Substitutions in a minibinder against DndE

The starting design is a 69-residue minibinder that lays its first helix across a mostly helical surface of its target, the DNA sulfur modification protein DndE from Gammaproteobacteria.

Target sequence: MNVFPHKFKISASSTAKLKYLKSKTGLTPNILSRFAIALALADENGLGNASVSDLDGQEFNAPTLFGEHLDIYEALLRQFTHQSALEWDPVRHVASLIEVGLHKMGHVRSLKDVALLIGSK

Starting design: NKAEKGLTKEQVKDVLYKALQLRALKRVVEVMYKKHSSKETKKLISDFIKWAKKTISEYLDIYAANKNN

Here is the predicted structure of the unmutated complex.
Amino acid sequence: MNVFPHKFKISASSTAKLKYLKSKTGLTPNILSRFAIALALADENGLGNASVSDLDGQEFNAPTLFGEHLDIYEALLRQFTHQSALEWDPVRHVASLIEVGLHKMGHVRSLKDVALLIGSK
Amino acid sequence: NKAEKGLTKEQVKDVLYKALQLRALKRVVEVMYKKHSSKETKKLISDFIKWAKKTISEYLDIYAANKNN
């Protein structure tokens, strides 16, 4: 049965990057993680080899992580898993997507930078 | 001016965040669901895209009305 988890953990590296980005943008880790997931999922080359370094970092309850659009994030993760021919392992996949997305956010210093990054192709 | 005014600094930031989150989600949905979706999933996605376009516009109008106050 492919159940959507109630809890998600991310890597220690992602946790440190989220702390840094919070200090620069004022956005909370859950909000920053949502942008990271979106950036990673929008990458046309996908994450067929998405790998997370560990799961030793911050923990989120699913409603806290995904907010109002949890149903959309779940649908996107199910589609991503199917398209990538991956096993159903949503905790590792979300942690991997966050890690990849945070790498893409390496130059973000403000909410304006987030807006520009989201609008780029 | 019908756009909501008098928002706190935190409320203005929240409105902008919500608009940007929906824009990011809408883009991902548009990219990912082009080819390999069931009929039921396509309907969910289409309804979300229509709603998101309208809602992003509403949030950005509120943001614009309060950023310059």
């Amino acid at each position: 049965m492919n159940v959507f988890p109630h809890k998600f953990k991310i890597s220690a590296s992602s946790t440190a990057k989220l702390k840094y980005l919070k200090s620069k943008t004022g956005l909370t880790p859950n909000i920053l993680s949502r942008f990271a997931i979106a950036l990673a999922l929008a990458d046309e080359n996908g994450l067929g080899n998405a790998s997370v370094s560990d799961l030793d970092g911050q923990e989120f309850n699913a409603p806290t992580l995904f907010g109002e659009h949890l149903d959309i994030y779940e649908a996107l993760l199910r589609q991503f898993t199917h398209q990538s021919a991956l096993e159903w392992d949503p905790v590792r996949h979300v942690a991997s997507l966050i890690e990849v997305g945070l790498h893409k956010m390496g130059h973000v210093r403000s909410l304006k930078d987030v807006a520009l990054l989201i609008g780029s192709k | 001016n019908k756009a909501e005014k008098g928002l706190t600094k935190e409320q203005v930031k929240d409105v902008l965040y919500k608009a940007l989150q929906l824009r990011a989600l809408k883009r991902v949905v548009e990219v990912m669901y082009k080819k390999h979706s069931s009929k039921e999933t396509k309907k969910l996605i289409s309804d979300f895209i229509k709603w998101a376009k309208k809602t992003i516009s509403e949030y950005l109008d509120i943001y614009a009305a309060n950023k310059n106050n």

Along that helix, binder Leu16, Tyr17 and Leu20 cover a hydrophobic patch formed by target Ile31, Phe35, Leu111 and Ala115. Binder Leu25 and Val28 occupy the middle of the interface, and Met32 and His36 reach target Gln79. From the second helix, binder Phe48 and Trp51 meet target Ile72 and His69, respectively.

All structures and outcomes here are computed predictions, untested by experiment. Every substitution is in the binder, and each variant is built on and compared with the running best, initially the starting design.

Problem. Binder Tyr17 rests against target Ile31 and Phe35 and hydrogen-bonds to Arg34. What does Tyr17→Phe do?

Solution. The variant ranks about the same, so the starting design stays. Phenylalanine loses the hydrogen bond and lies against target Leu27, Ile31 and Leu111, suggesting that the hydroxyl is dispensable.

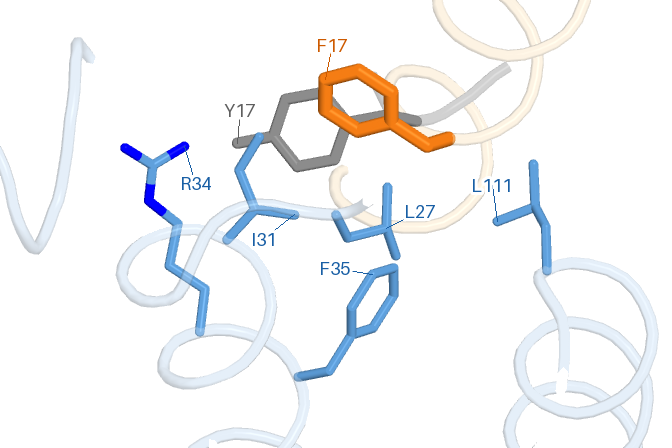
Tyr17→Phe, with the old side chain gray, the new one orange, and target residues including Ile31, Arg34 and Leu111 blue. Here and below, any dashes link polar atoms that lie close in one sampled model; the text goes by what most predictions agree on, which may be fewer bonds.

Problem. Binder Lys13 grazes target Thr25, Gly26 and Leu27. Binder Met32 contacts target Leu41, Leu76, Gln79 and Phe80, and the backbones of Met32 and His36 hydrogen-bond to target Gln83 and Gln79, respectively. How do Lys13→Glu, Met32→Ala and His36→Thr fare together?

Solution. This variant ranks far better and becomes the running best. Glu13 only brushes target Leu111, Thr36 brushes target Gln79, and the Ala32 backbone bonds to that same glutamine. Removing the bulky methionine may let the helix settle closer, but no single substitution can be credited.

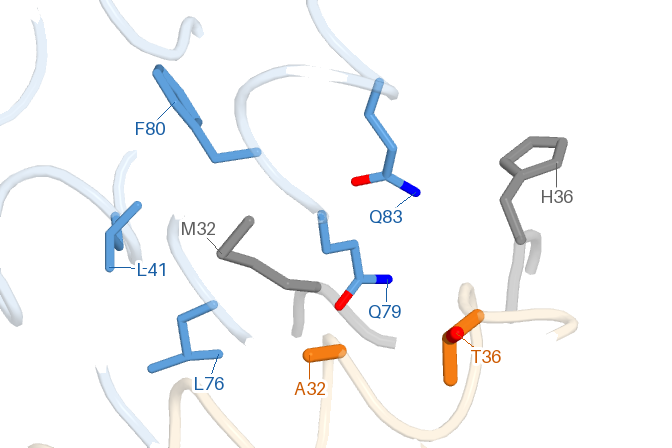
Met32→Ala and His36→Thr beside target Leu41, Leu76, Gln79 and Gln83.

Problem. Binder Arg27 hydrogen-bonds to the backbone of target Ile118. What follows from Arg27→Asp?

Solution. It ranks far worse, and arginine stays. Aspartate makes only glancing contact with target Lys121. Its short, negative side chain cannot donate a hydrogen bond to a backbone carbonyl, which probably contributes to the loss.

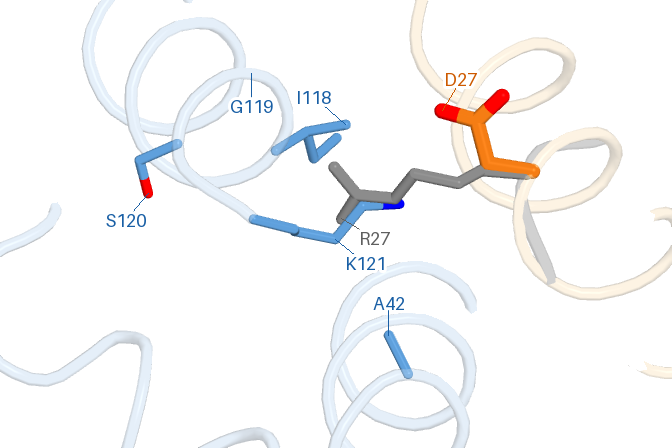
Arg27→Asp near target Ile118 and Lys121.

Problem. Binder Lys35 leans on target Gln83. How does Lys35→Tyr compare?

Solution. Tyrosine ranks worse and is dropped. It still meets target Gln83, while binder Gln21 loses its hydrogen bond to the backbone of target Ile31. The local contacts do not explain the result.

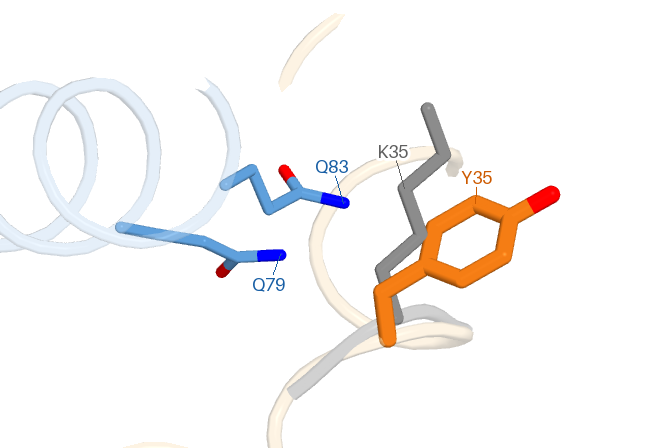
Lys35→Tyr with target Gln79 and Gln83.

Problem. Binder Phe48 sits against target His69 and Ile72. What happens with Phe48→Trp?

Solution. The variant ranks worse, so phenylalanine remains. Tryptophan keeps contact with target Ile72 and hydrogen-bonds to His69, but binder Leu44 parts from target Asp71. The larger ring may disturb how the second helix sits.

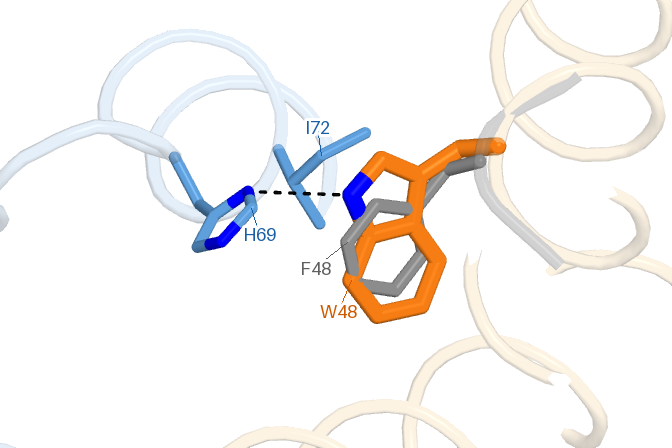
Phe48→Trp beside target His69 and Ile72.

Problem. Binder Gln21 contacts target Arg34 and Phe35, with hydrogen bonds to Arg34 and the Ile31 backbone. Binder Ala24 touches target Ile118, and binder Leu44 meets target Asp71 and Ile72. What is the joint effect of Gln21→Glu, Ala24→Ile and Leu44→Tyr?

Solution. The ranking hardly moves, and none is carried forward. Glu21 trades the glutamine's hydrogen bonds for one to target Tyr73, Ile24 adds target Ala38 and Leu39, and Tyr44 bonds to target Asp71. Gains and losses may cancel, or each change may matter little.

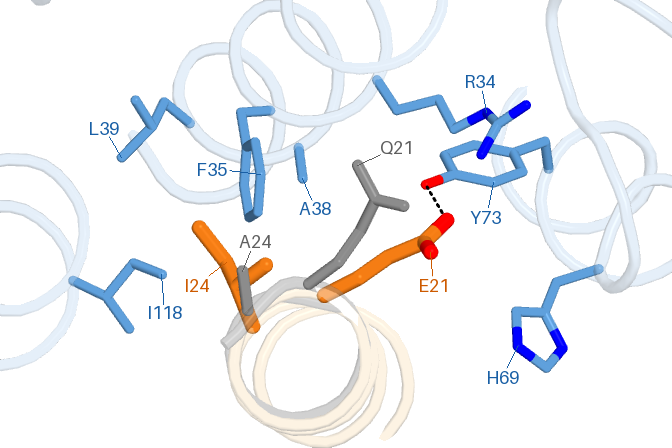
Gln21→Glu and Ala24→Ile among target Arg34, Phe35, Tyr73 and Ile118.

Problem. Binder Val28 nestles among target Ala38, Leu41, Ala42 and Leu76. Where does Val28→Ile rank?

Solution. It ranks worse and is set aside. Isoleucine reaches the same target residues, and binder Gln21 loses its bond to the target backbone. The extra carbon seems to crowd a space that is already full.

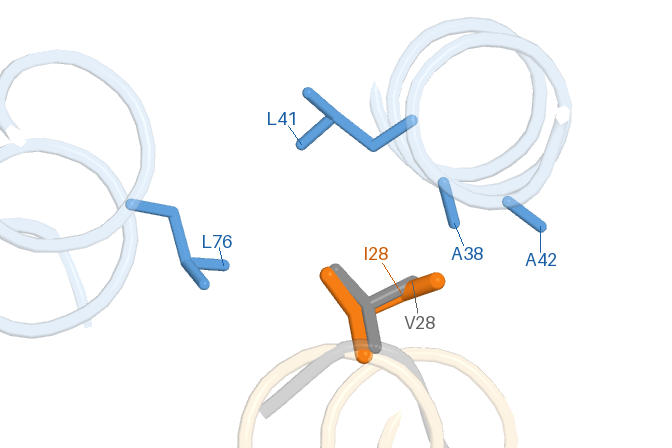
Val28→Ile among target Ala38, Leu41, Ala42 and Leu76.

Problem. Binder Gln21 lies along target Arg34 and Phe35, bonding to Arg34 and the Ile31 backbone. What does Gln21→Val do?

Solution. Valine ranks far worse, and glutamine is retained. The binder can no longer be placed reliably on the target. A short, branched, nonpolar side chain probably lacks the reach and hydrogen bonding that glutamine and glutamate both offer.

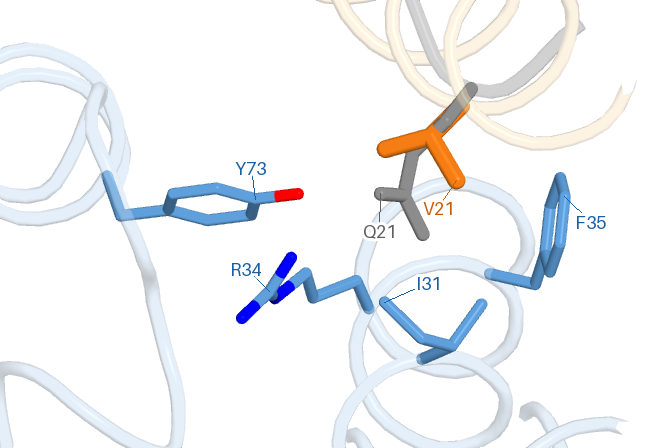
Gln21→Val with target Ile31, Arg34, Phe35 and Tyr73.

Problem. Binder Leu25 contacts target Ile72 and Tyr73, binder Val28 faces the hollow around target Ala38, and binder Phe48 meets target His69 and Ile72. How does a variant with Leu25→Gly, Val28→Leu and Phe48→His fare?

Solution. The combination ranks far worse and is discarded. Its predicted placement is too uncertain to read contacts from. Glycine removes a hydrophobic side chain and tends to loosen helices, leucine may crowd its site, and histidine is more polar than phenylalanine, but their effects cannot be separated.

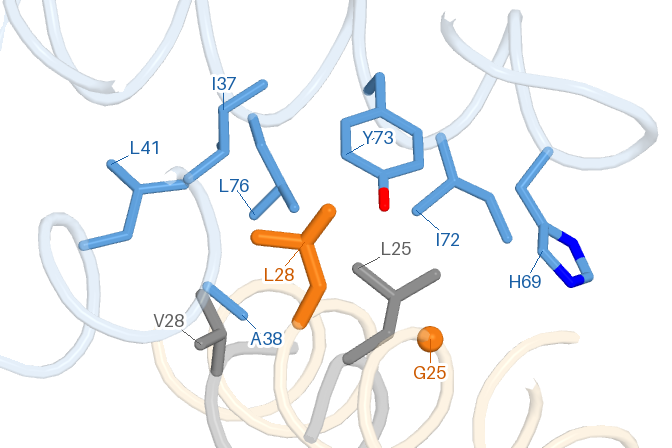
Val28→Leu and Leu25→Gly near target Ala38, Leu41, Ile72 and Tyr73.

Problem. Binder Val28 touches target Ala38, Leu41, Ala42 and Leu76. What comes of Val28→Ala?

Solution. Alanine ranks better and joins the running best. It touches only target Ala38 and Leu41, but binder Tyr17 and Ala24 gain contact with target Phe35, and Tyr17 bonds to target Arg34 again. Given the isoleucine result, a small residue here probably lets the whole helix seat more comfortably.

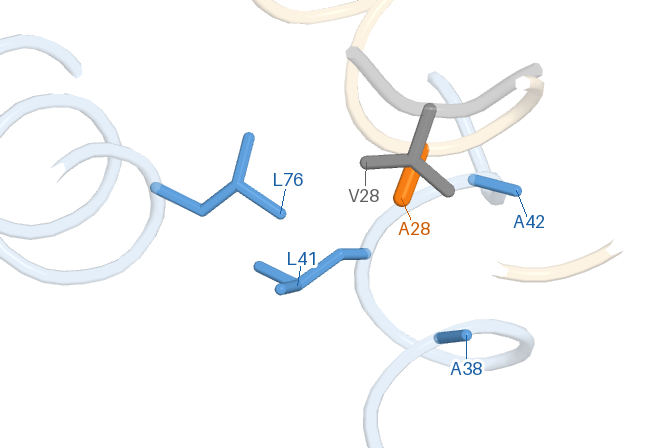
Val28→Ala among target Ala38, Leu41, Ala42 and Leu76.

Problem. The ring of binder Phe48 covers target His69 and Ile72. How does Phe48→Gln compare?

Solution. It ranks worse and is not kept. Glutamine finds no lasting contact with the target, so a flexible polar side chain seems a poor replacement for the ring's broad nonpolar face.

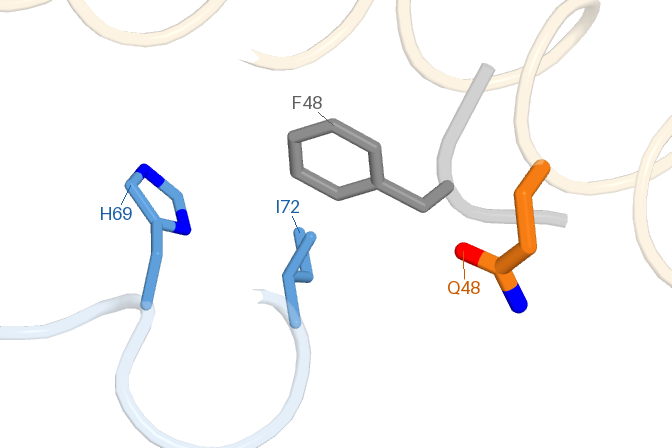
Phe48→Gln beside target His69 and Ile72.

Problem. Binder Ala24 touches target Phe35 and Ile118. What is the effect of Ala24→Leu?

Solution. The variant ranks about level with the running best, which keeps alanine. Leucine holds both contacts and adds target Ala38 and Leu39. There appears to be room for a larger hydrophobic residue, with little reward for filling it.

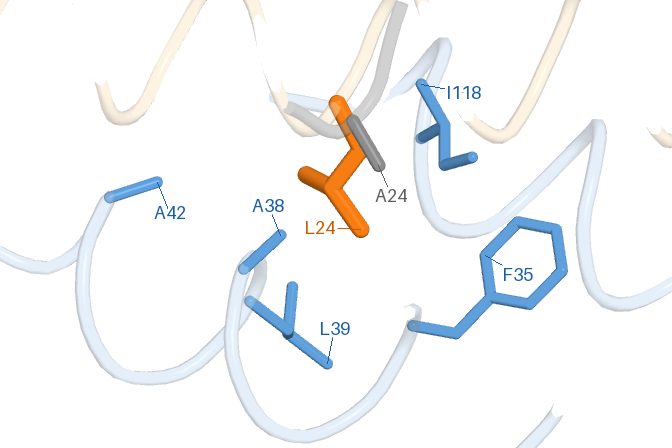
Ala24→Leu with target Phe35, Ala38, Leu39 and Ile118.

Problem. With binder Phe48 still against target His69 and Ile72, what does Phe48→Ile do?

Solution. Isoleucine ranks worse, leaving phenylalanine in place. It makes no persistent target contact, so hydrophobicity alone seems insufficient. Together with tryptophan and glutamine, it points to a preference for a ring of phenylalanine's size.

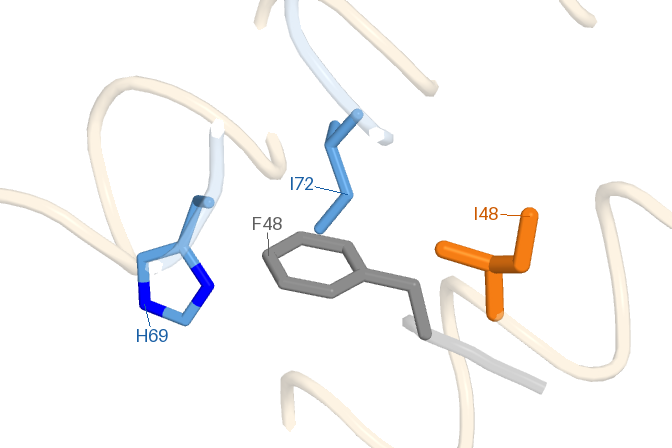
Phe48→Ile beside target His69 and Ile72.

Problem. Binder Leu25 fits against target His69, Ile72 and Tyr73. How does Leu25→Tyr fare?

Solution. This variant ranks far worse and is dropped. The prediction gives no dependable arrangement of the complex. A rigid ring tipped with a hydroxyl may be too bulky for this central site.

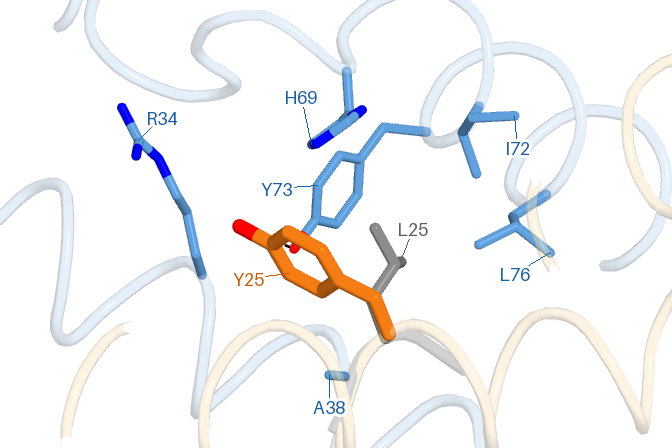
Leu25→Tyr near target His69, Ile72, Tyr73 and Leu76.

Problem. Starting again from binder Leu25 against target His69, Ile72 and Tyr73, where does Leu25→Met rank?

Solution. There is little change in rank, and leucine stays. Methionine reaches the same target residues, probably because its flexible nonpolar chain can fill much the same space.

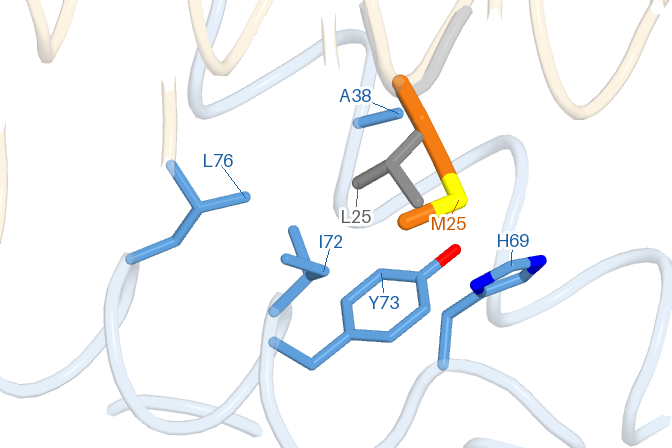
Leu25→Met near target His69, Ile72 and Tyr73.

Problem. Binder Val31 rests on target Ala42 and Glu44. What happens with Val31→Ser?

Solution. Serine ranks far worse, so valine remains. The new side chain loses both contacts and merely skims target Leu41. It is probably too small and polar to cover this spot.

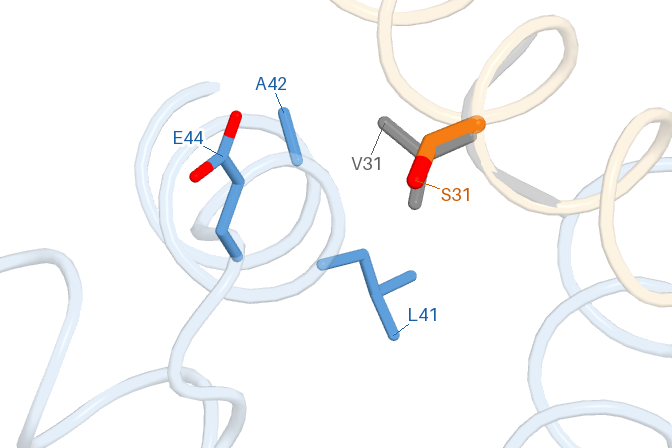
Val31→Ser with target Leu41, Ala42 and Glu44.

Problem. Given the same contacts of binder Val31 with target Ala42 and Glu44, what follows from Val31→Ile?

Solution. The two designs rank about equally, and the running best is unchanged. Isoleucine keeps contact with target Ala42 but not Glu44, suggesting that nonpolar cover of Ala42 is what counts.

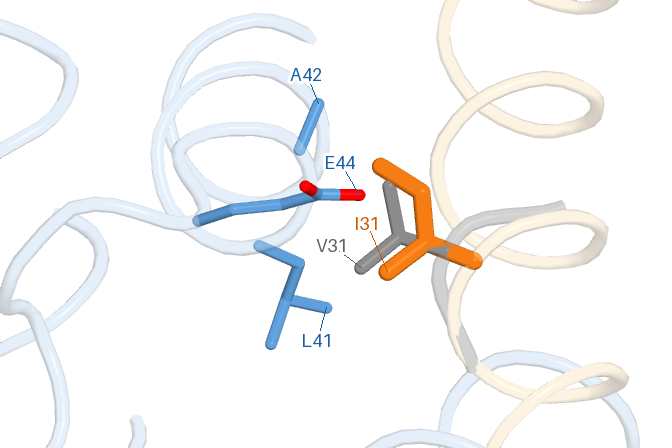
Val31→Ile with target Leu41, Ala42 and Glu44.

Problem. Binder Leu25 adjoins target His69, Ile72 and Tyr73. What does Leu25→Phe do?

Solution. It ranks far worse and is set aside. Phenylalanine keeps those neighbors and adds target Leu76, while binder Leu22 loses target His69. Since both aromatic residues fare badly and methionine is tolerated, ring bulk is a likelier cause than tyrosine's hydroxyl.

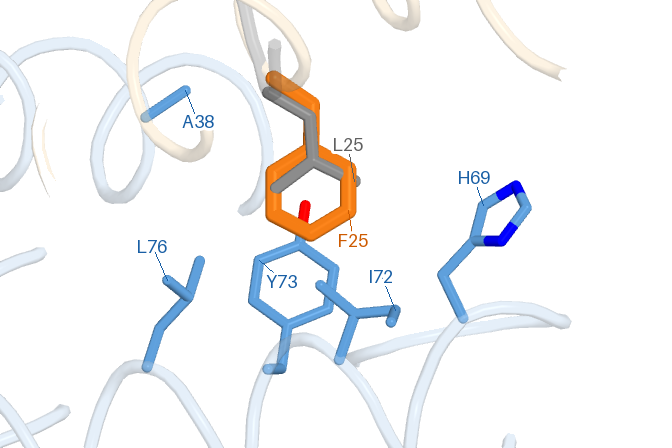
Leu25→Phe near target His69, Ile72, Tyr73 and Leu76.

Problem. Binder Ile45, on the second helix, has no consistent contact with the target. How does Ile45→Tyr compare?

Solution. The variant ranks better and becomes the running best. Tyrosine lies against target Ala75 and Leu76 and hydrogen-bonds to Gln79 and the Ala75 backbone. It probably spans a gap that isoleucine cannot, with its ring on nonpolar surface and its hydroxyl among polar partners.

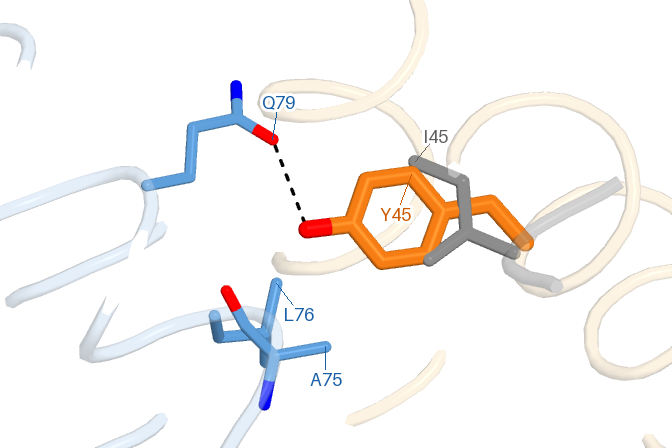
Ile45→Tyr beside target Ala75, Leu76 and Gln79.

The overall best design carries Lys13→Glu, Val28→Ala, Met32→Ala, His36→Thr and Ile45→Tyr. It ranks far better than the start, and its interface is predicted with confidence.

Final design: NKAEKGLTKEQVEDVLYKALQLRALKRAVEVAYKKTSSKETKKLYSDFIKWAKKTISEYLDIYAANKNN

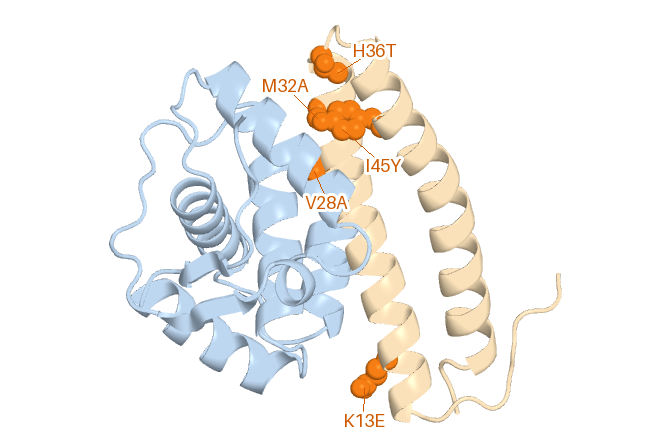
The whole final complex, with the target pale blue, the binder pale orange, and side chains that differ from the start as orange spheres.

Against DndE, the predictions favor a closely seated first helix with a mostly hydrophobic face. Binder positions 16, 17 and 20 cover the patch around target Leu111, with tyrosine or phenylalanine serving at 17. Binder position 25 suits leucine or methionine against target His69, Ile72 and Tyr73, and position 31 suits valine or isoleucine against target Ala42. Alanine is favored at binder position 28, whereas 24 tolerates more bulk. Alanine at 32 is supported only in combination with Glu13 and Thr36.

Around this core, the predictions favor long polar side chains, with binder Gln21 at target Arg34 and binder Arg27 at the backbone near the target's C-terminus. On the second helix they favor Phe48 over target His69 and Ile72, and Tyr45 reaching target Ala75, Leu76 and Gln79. The binder choices to avoid are valine at 21, aromatic rings at 25, aspartate at 27, added bulk at 28, serine at 31, tyrosine at 35, and tryptophan, glutamine or isoleucine at 48. On this surface, a side chain's predicted fit seems to matter more than how many residues it touches.